# Reshaping a nanobody against an archaeal VapC toxin

The surface this nanobody covers is mostly helical, with aromatic and aliphatic side chains set among polar and charged ones. It belongs to an archaeal VapC family toxin from a type II toxin-antitoxin system. Every structure and binding outcome described here is computed, and none is measured.

Target sequence: MTCFIDTSMFVAAYNKKDKYHSDANKILSDAFEGEYGTIYTSDYILNETITLILKRMKNVKIAKQLGNAILSSPRINLVVIDTRIVLNAYTTFIKKSYLFDSFTDYTSYEMTKEYNIEHLLSYDSDFDKVDVNRVY

Starting nanobody: QVQLQESGGGLVQAGGSLRLSCAASGSAFGIYVVGWYRQAPGKEREFVAAISGDGDTEYADSVKGRFTISRDNAKNTVYLQMNSLKPEDTAVYYCAVGLALGGDMAYWGQGTQVTVSS

This is the structural model for those sequences.
């Protein structure tokens, strides 16, 4: 089993004011305990998540807690997006620019294919347009 | 699932001290925020103290200066040192874990009784 965690799930779990906070906190905690198998995320997700928390929530403490979870947990495989994934994501964007609202989402989609991700832990319903198994 | 086991509760005279322990199962302990909550008979459960994986702490106003939370990640254990105990501190104390300081908790222990006599 494999899963990928995106920005929406991380932010919901770490922001108590998020309407999905309780559900996300449980889903993500269960993921850390192995419920969804091997956990993947990416440096693009890390970048997007930290930046969003700093700009939208203005909460350095939560940004540090989340950064620690992503960078220091032996449970999370943090993948550095390489040139091959970038080029594949860009090709998908050019061909199907209607799918997602961010380039990060295109890279996450390419990662779901590259790593045969069985569970995408995400509140982003744009992924329902593609063949992924979204957990929310 | 994280299993949490509290210990260290008991009966103590006012002004005394107790140290509660919370031992956690699971390999992801270092990322969790660990919190202590308490519930007196007929009252709602209330926040006492919490500590994040990297050592940030929060305390309820009613316990600041008297209680100290600490953690030993090598032992998957969190401690609550309770000094200058008052009868108002009498409650069942629960250990819990979640992801964000100030956020909801995902896993709860079964609780340990603390009774402070006058």
């Amino acid at each position: 089993m494999t899963c990928f965690i995106d920005t929406s799930m991380f932010v919901a779990a770490y922001n108590k004011k998020d309407k999905y906070h309780s559900d996300a906190n449980k889903i993500l905690s269960d993921a850390f305990e192995g419920e969804y198998g091997t956990i993947y995320t990416s440096d693009y997700i890390l970048n997007e998540t930290i930046t969003l928390i700093l700009k939208r929530m203005k909460n350095v403490k939560i940004a540090k807690q989340l950064g620690n979870a992503i960078l220091s947990s032996p449970r999370i495989n943090l993948v550095v997006i390489d040139t091959r994934i970038v080029l594949n994501a860009y090709t998908t964007f050019i061909k199907k620019s209607y799918l997602f609202d961010s380039f990060t989402d295109y890279t996450s989609y390419e990662m779901t294919k590259e790593y045969n991700i069985e569970h995408l832990l995400s509140y982003d319903s744009d992924f329902d347009k593609v063949d992924v198994n979204r957990v929310y | 699932q994280v299993q949490l086991q509290e210990s260290g509760g008991g009966l103590v005279q006012a002004g005394g001290s107790l140290r509660l322990s919370c031992a956690a199962s699971g390999s992801a302990f270092g990322i969790y925020v660990v919190g202590w909550y308490r519930q007196a008979p007929g009252k709602e459960r209330e926040f006492v103290a919490a500590i994040s994986g990297d050592g940030d702490t929060e305390y309820a106003d009613s316990v600041k200066g008297r209680f100290t939370i600490s953690r030993d990640n090598a032992k998957n254990t969190v401690y609550l040192q309770m000094n200058s105990l008052k009868p108002e501190d009498t409650a069942v104390y629960y250990c819990a874990v979640g992801l964000a300081l100030g956020g909801d908790m995902a896993y709860w222990g079964q609780g340990t009784q603390v009774t402070v006599s006058s």

Numbering runs sequentially along each chain and follows no antibody scheme. Each mutant is compared with the parent, meaning the best design up to that point.

## 1. What happens on changing alanine 28 to serine?

Prediction: The mutant is a better predicted binder and becomes the parent. In the nanobody's CDR1 loop, Ala28 only grazes the target's Phe32, Glu33 and Arg75. Serine adds a hydroxyl that hydrogen-bonds to the backbone of target Phe32, probably anchoring the loop with little added bulk.

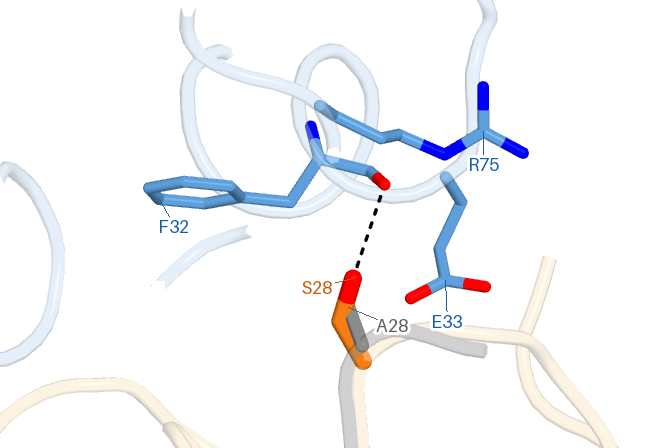
Alanine 28 to serine, with the old side chain in gray, the new one in orange, and target Phe32, Glu33 and Arg75 in blue. In every panel, a dashed line is a polar contact in that particular model; the text counts only contacts that most of the models share.

## 2. How does glycine 30 to serine fare?

Prediction: Predicted binding is essentially unchanged, so the parent stays. Glycine and serine at this CDR1 position both merely brush the target's Asn68. The new hydroxyl finds no partner on the toxin, which may be why it makes no difference.

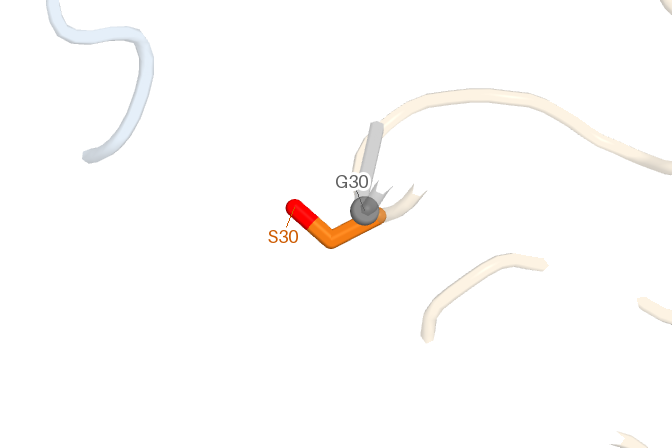
Glycine 30 to serine, with no target residue near enough to draw.

## 3. What does alanine 106 to serine do?

Prediction: The mutant is about level with the parent in predicted binding and is not kept. Ala106, in CDR3, rests against the target's Lys26. Serine trades that packing for hydrogen bonds to target Asn25, including its backbone, and Ser29. Polar groups must give up water to form such bonds, so the exchange may simply break even.

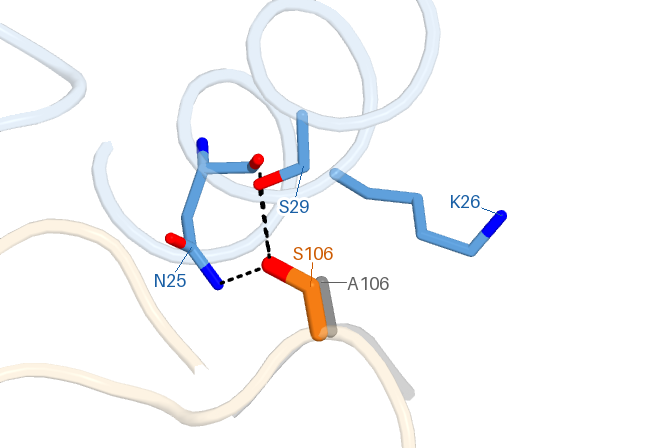
Alanine 106 to serine, beside target Asn25, Lys26 and Ser29.

## 4. How does isoleucine 31 to leucine compare?

Prediction: The change is predicted to impair binding. Ile31, in CDR1, packs against the target's Phe32 and Ala69, and leucine keeps both while also reaching Ser73. The contacts alone do not explain the loss. Isoleucine branches closer to the backbone, and that shape may fit this nonpolar patch better.

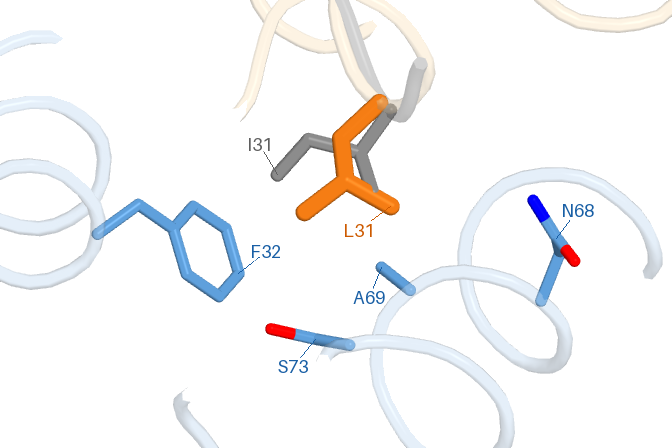
Isoleucine 31 to leucine, with target Phe32, Asn68, Ala69 and Ser73.

## 5. What follows from tyrosine 32 to isoleucine?

Prediction: Predicted binding is far weaker. The nanobody's Tyr32, in CDR1, lies against target Glu33 and hydrogen-bonds to it and to the backbone of Ser29. With isoleucine, the complex cannot be modelled with confidence, so there are no new contacts to interpret. The change removes both ring and hydroxyl, and this mutant alone cannot say which matters.

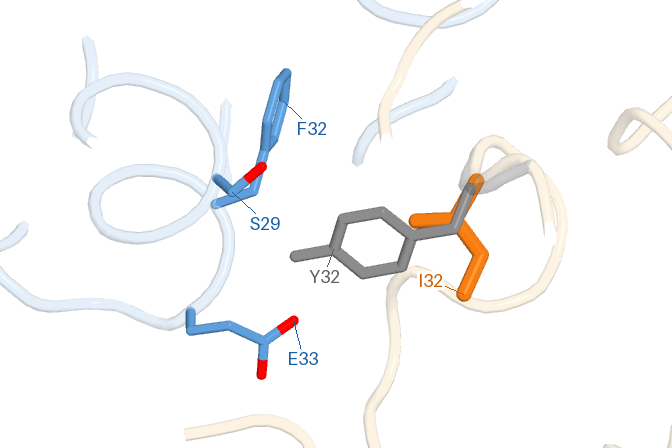
Tyrosine 32 to isoleucine, with target Ser29, Phe32 and Glu33.

## 6. What is the effect of alanine 106 to glutamine?

Prediction: This mutant is a poorer predicted binder. Glutamine keeps alanine's packing on target Lys26 and extends to Ser29. Elsewhere in CDR3, Leu101 gains packing on target Gln65, but Leu99 loses its backbone hydrogen bond to target Asn25. Since the small serine is tolerated here, the longer side chain may be nudging the loop out of position.

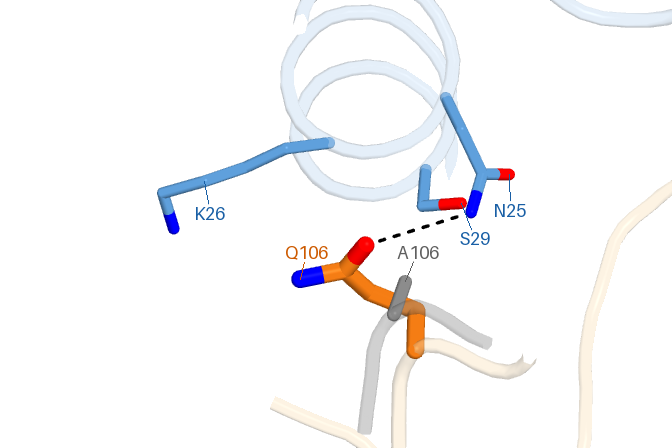
Alanine 106 to glutamine, near target Asn25, Lys26 and Ser29.

## 7. Where does leucine 99 to valine lead?

Prediction: The change is predicted to impair binding severely. Leu99, in CDR3, sits against a hydrophobic cluster formed by the target's Tyr14, Leu28 and Phe32. The shorter valine keeps Tyr14, Phe32 and the backbone hydrogen bond to target Asn25, and picks up Ala13, but no longer reaches Leu28.

Contacts also shift in CDR1, where Ser28 loses its bond to the target's Phe32 backbone and Ser27 switches from target Arg75 to Glu33. Leucine's reach seems necessary to fill the cluster and seat the neighboring loop.

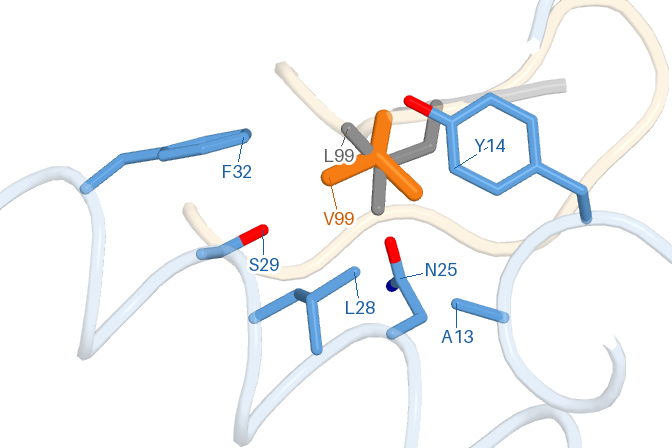
Leucine 99 to valine, among target Ala13, Tyr14, Asn25, Leu28, Ser29 and Phe32.

## 8. What comes of aspartate 54 to leucine?

Prediction: Predicted binding is stronger, and this mutant takes over as the parent. Asp54, in CDR2, has no lasting contact with the toxin, whereas leucine packs against target Lys64 and Asn68. Although lysine is charged at its tip, its hydrocarbon stem offers a good surface for a nonpolar partner. The new packing apparently outweighs the loss of a hydrogen bond between the nanobody's Ser27 and target Arg75.

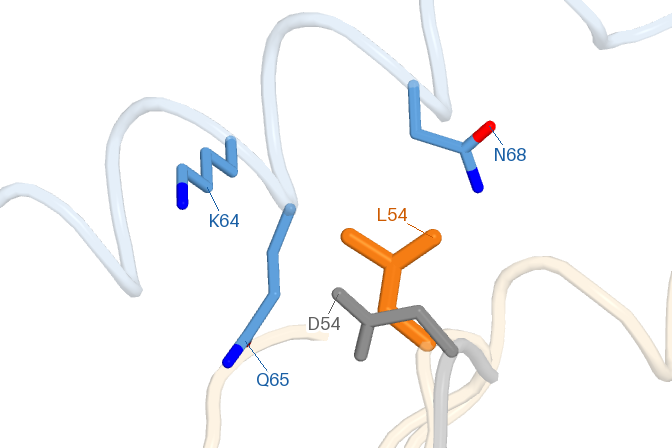
Aspartate 54 to leucine, with target Lys64, Gln65 and Asn68.

## 9. How does alanine 106 to serine behave alongside Leu54?

Prediction: Once more, predicted binding hardly moves, and alanine stays. Serine again gives up packing on target Lys26 for hydrogen bonds to Asn25 and Ser29. The change in CDR2 does not appear to alter this trade in CDR3.

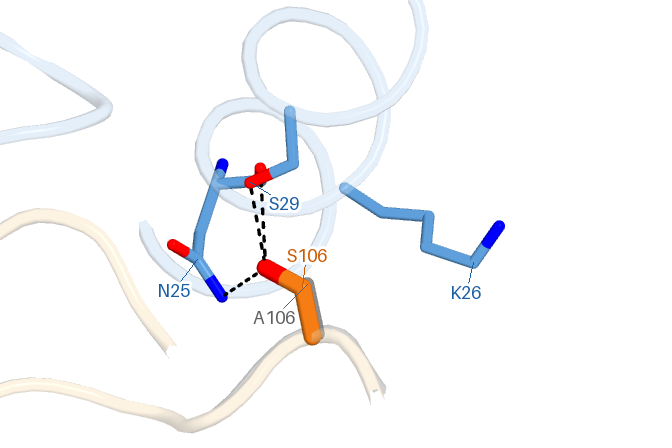
Alanine 106 to serine in the Leu54 parent, beside target Asn25, Lys26 and Ser29.

## 10. What about alanine 100 to glycine?

Prediction: The glycine mutant is a poorer predicted binder. The methyl group of Ala100, in CDR3, packs on the target's Tyr14, while glycine only skims Tyr14, Ile62 and Gln65. Removing the methyl probably leaves a gap beside the ring, and it may also loosen the loop.

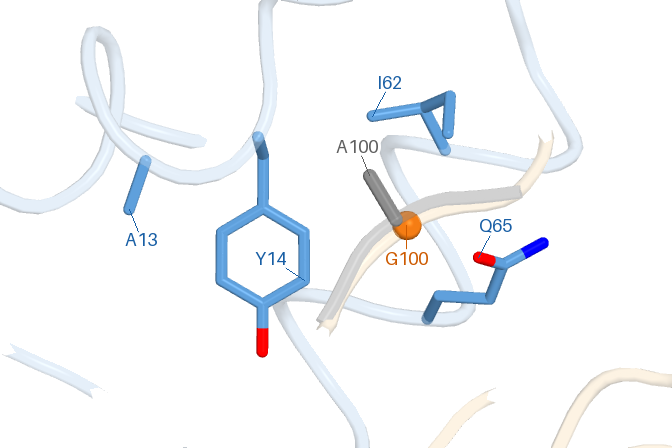
Alanine 100 to glycine, with target Ala13, Tyr14, Ile62 and Gln65.

## 11. What results from glycine 102 to serine?

Prediction: Predicted binding is weaker. Either residue at this CDR3 position makes only glancing contact with target Lys16, so the contacts offer no explanation. One possibility is that the loop needs a backbone bend that glycine adopts more easily.

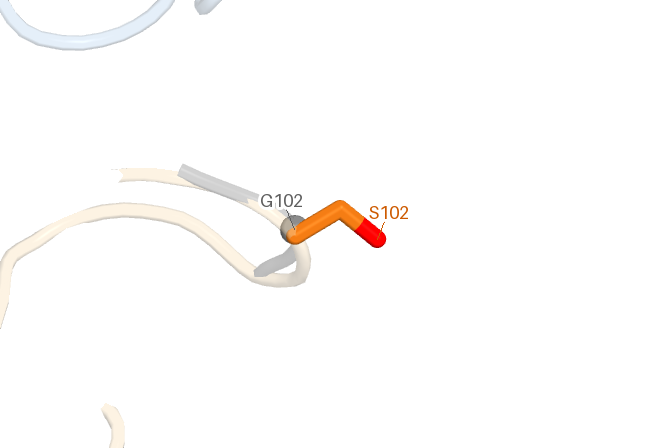
Glycine 102 to serine, with no target residue within drawing range.

## 12. How does tyrosine 107 to tryptophan turn out?

Prediction: The change leaves predicted binding about where it was and is not carried forward. Tyr107, in CDR3, packs on target Ser29 and Glu33 and hydrogen-bonds to Asp30. Tryptophan keeps the packing without the bond.

Nearby, the nanobody's Tyr32 gains packing on target Phe32 but loses its bond to the Ser29 backbone, and the nanobody's Ala106 comes off target Lys26. The larger ring may roughly make up for these losses.

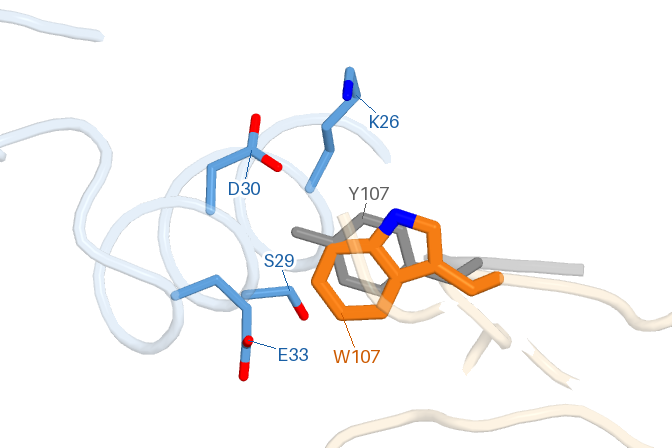
Tyrosine 107 to tryptophan, with target Lys26, Ser29, Asp30 and Glu33.

## 13. What does alanine 106 to glutamine do alongside Leu54?

Prediction: Glutamine is again predicted to impair binding. It packs on target Asn25, Lys26 and Ser29, where alanine meets only Lys26, but its neighbors lose ground. The nanobody's Tyr32 gives up its bond to the target's Ser29 backbone, while Asp104 and Tyr107 lose packing on target Ser22 and Ser29, respectively. The details differ from mutant 6, yet both suggest crowding.

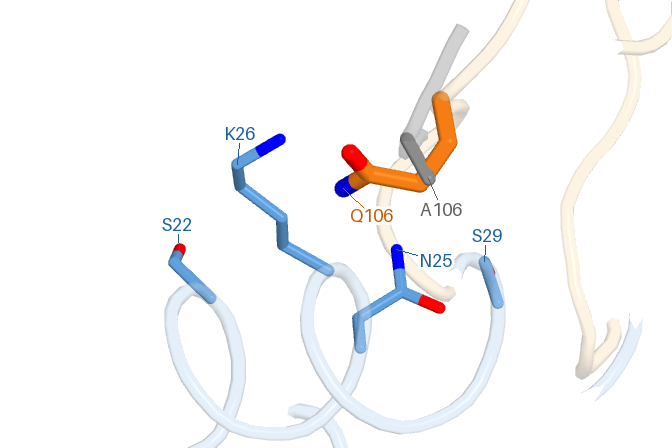
Alanine 106 to glutamine in the Leu54 parent, near target Ser22, Asn25, Lys26 and Ser29.

## 14. What happens with tyrosine 32 to phenylalanine?

Prediction: The change is predicted to improve binding, making this mutant the new parent. Without the hydroxyl, the hydrogen bonds to target Ser29 and Glu33 disappear, and the ring packs against both residues. The nanobody's Ser28 gains packing on target Phe32 and hydrogen-bonds to Glu33 through its backbone and side chain, although Tyr107 loses its packing on Glu33.

Together with the isoleucine mutant, this suggests that the flat ring is what matters. Dropping the hydroxyl may free Glu33 to pair with Ser28.

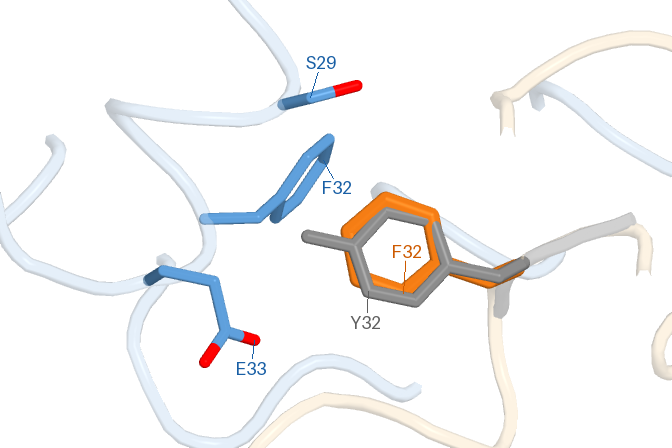
Tyrosine 32 to phenylalanine, with target Ser29, Phe32 and Glu33.

## 15. How does tyrosine 107 to glycine fare?

Prediction: The result is a poorer predicted binder. In this parent, Tyr107 packs on target Ser29 and hydrogen-bonds to the side chain and backbone of Asp30. Glycine holds no stable contact, and neighboring Ala106 slips off target Lys26. Since tryptophan is tolerated, a large ring covering this part of the helix probably counts for more than the hydroxyl.

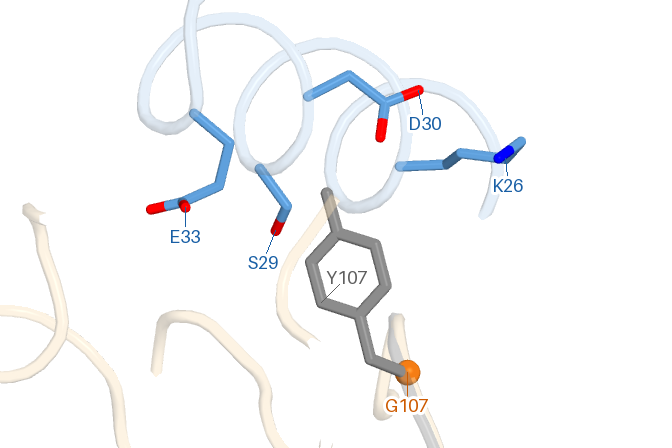
Tyrosine 107 to glycine, with target Lys26, Ser29, Asp30 and Glu33.

## 16. What is the effect of leucine 54 to aspartate?

Prediction: Restoring the starting residue makes predicted binding weaker, so leucine stays. The packing on target Lys64 and Asn68 vanishes, and aspartate forms no persistent contact, despite the positive charge nearby. This mirrors mutant 8 and supports the idea that nonpolar packing suits this CDR2 position.

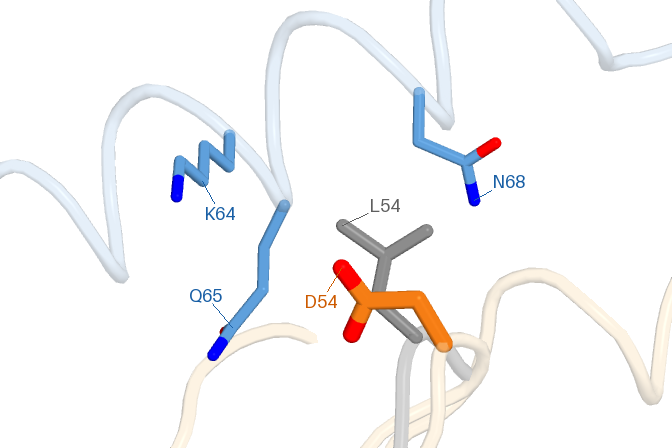
Leucine 54 to aspartate, with target Lys64, Gln65 and Asn68.

## 17. What comes of isoleucine 31 to aspartate?

Prediction: Predicted binding is much weaker. Isoleucine's packing on target Phe32 and Ala69 gives way to faint contact with Asn68, Ala69 and Ser73. The nanobody's Ser28 also loses its hold on target Phe32 and its backbone bond to Glu33, while Val2, Ser27 and Tyr107 gain contacts with Glu33. A carboxylate is costly to bury against a nonpolar patch, which likely unsettles CDR1.

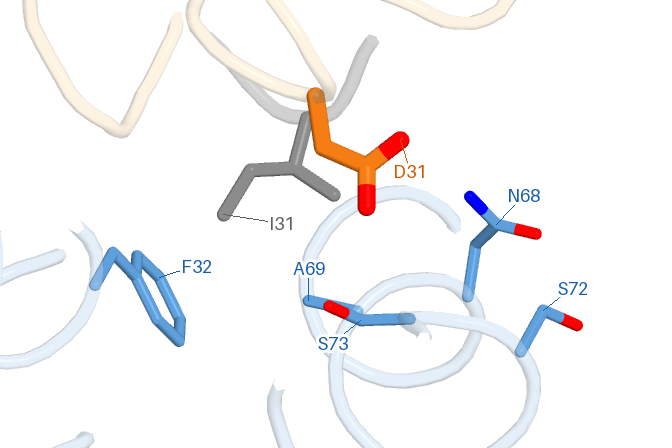
Isoleucine 31 to aspartate, among target Phe32, Asn68, Ala69, Ser72 and Ser73.

## What this target wants from a binder

The best design is mutant 14, which combines alanine 28 to serine, aspartate 54 to leucine and tyrosine 32 to phenylalanine. It is a far better predicted binder than the starting nanobody, and its interface is modelled with confidence.

Final nanobody: QVQLQESGGGLVQAGGSLRLSCAASGSSFGIFVVGWYRQAPGKEREFVAAISGLGDTEYADSVKGRFTISRDNAKNTVYLQMNSLKPEDTAVYYCAVGLALGGDMAYWGQGTQVTVSS

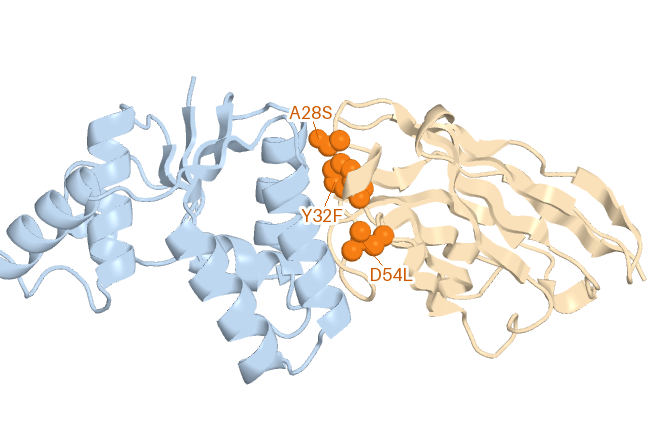
The whole final complex, with the target in pale blue, the nanobody in pale orange and the side chains that differ from the start as orange spheres.

The predictions favor a closely fitted hydrophobic center. The nanobody's Leu99 reaches target Tyr14, Leu28 and Phe32, its Ala100 rests on Tyr14, and its Ile31 covers target Phe32 and Ala69. Off to the side, leucine at position 54 adds packing on target Lys64 and Asn68.

Along the target's stretch from Ser29 to Glu33, the predictions favor aromatic rings: phenylalanine at nanobody position 32, and tyrosine or tryptophan at 107. Serine at 28 supplies hydrogen bonds to target Phe32 and Glu33. The nanobody's Asp104 bonds to target His21, Ser22 and Asn25, though no mutant tests its importance.

Elsewhere on the nanobody, the predictions favor keeping position 106 small and 102 as glycine, while 30 accepts glycine or serine. They argue most strongly against shortening Leu99, putting aspartate at 31 or replacing the ring at 32 with isoleucine. Leucine at 31, aspartate at 54, glycine at 100 or 107, and glutamine at 106 are also worth avoiding.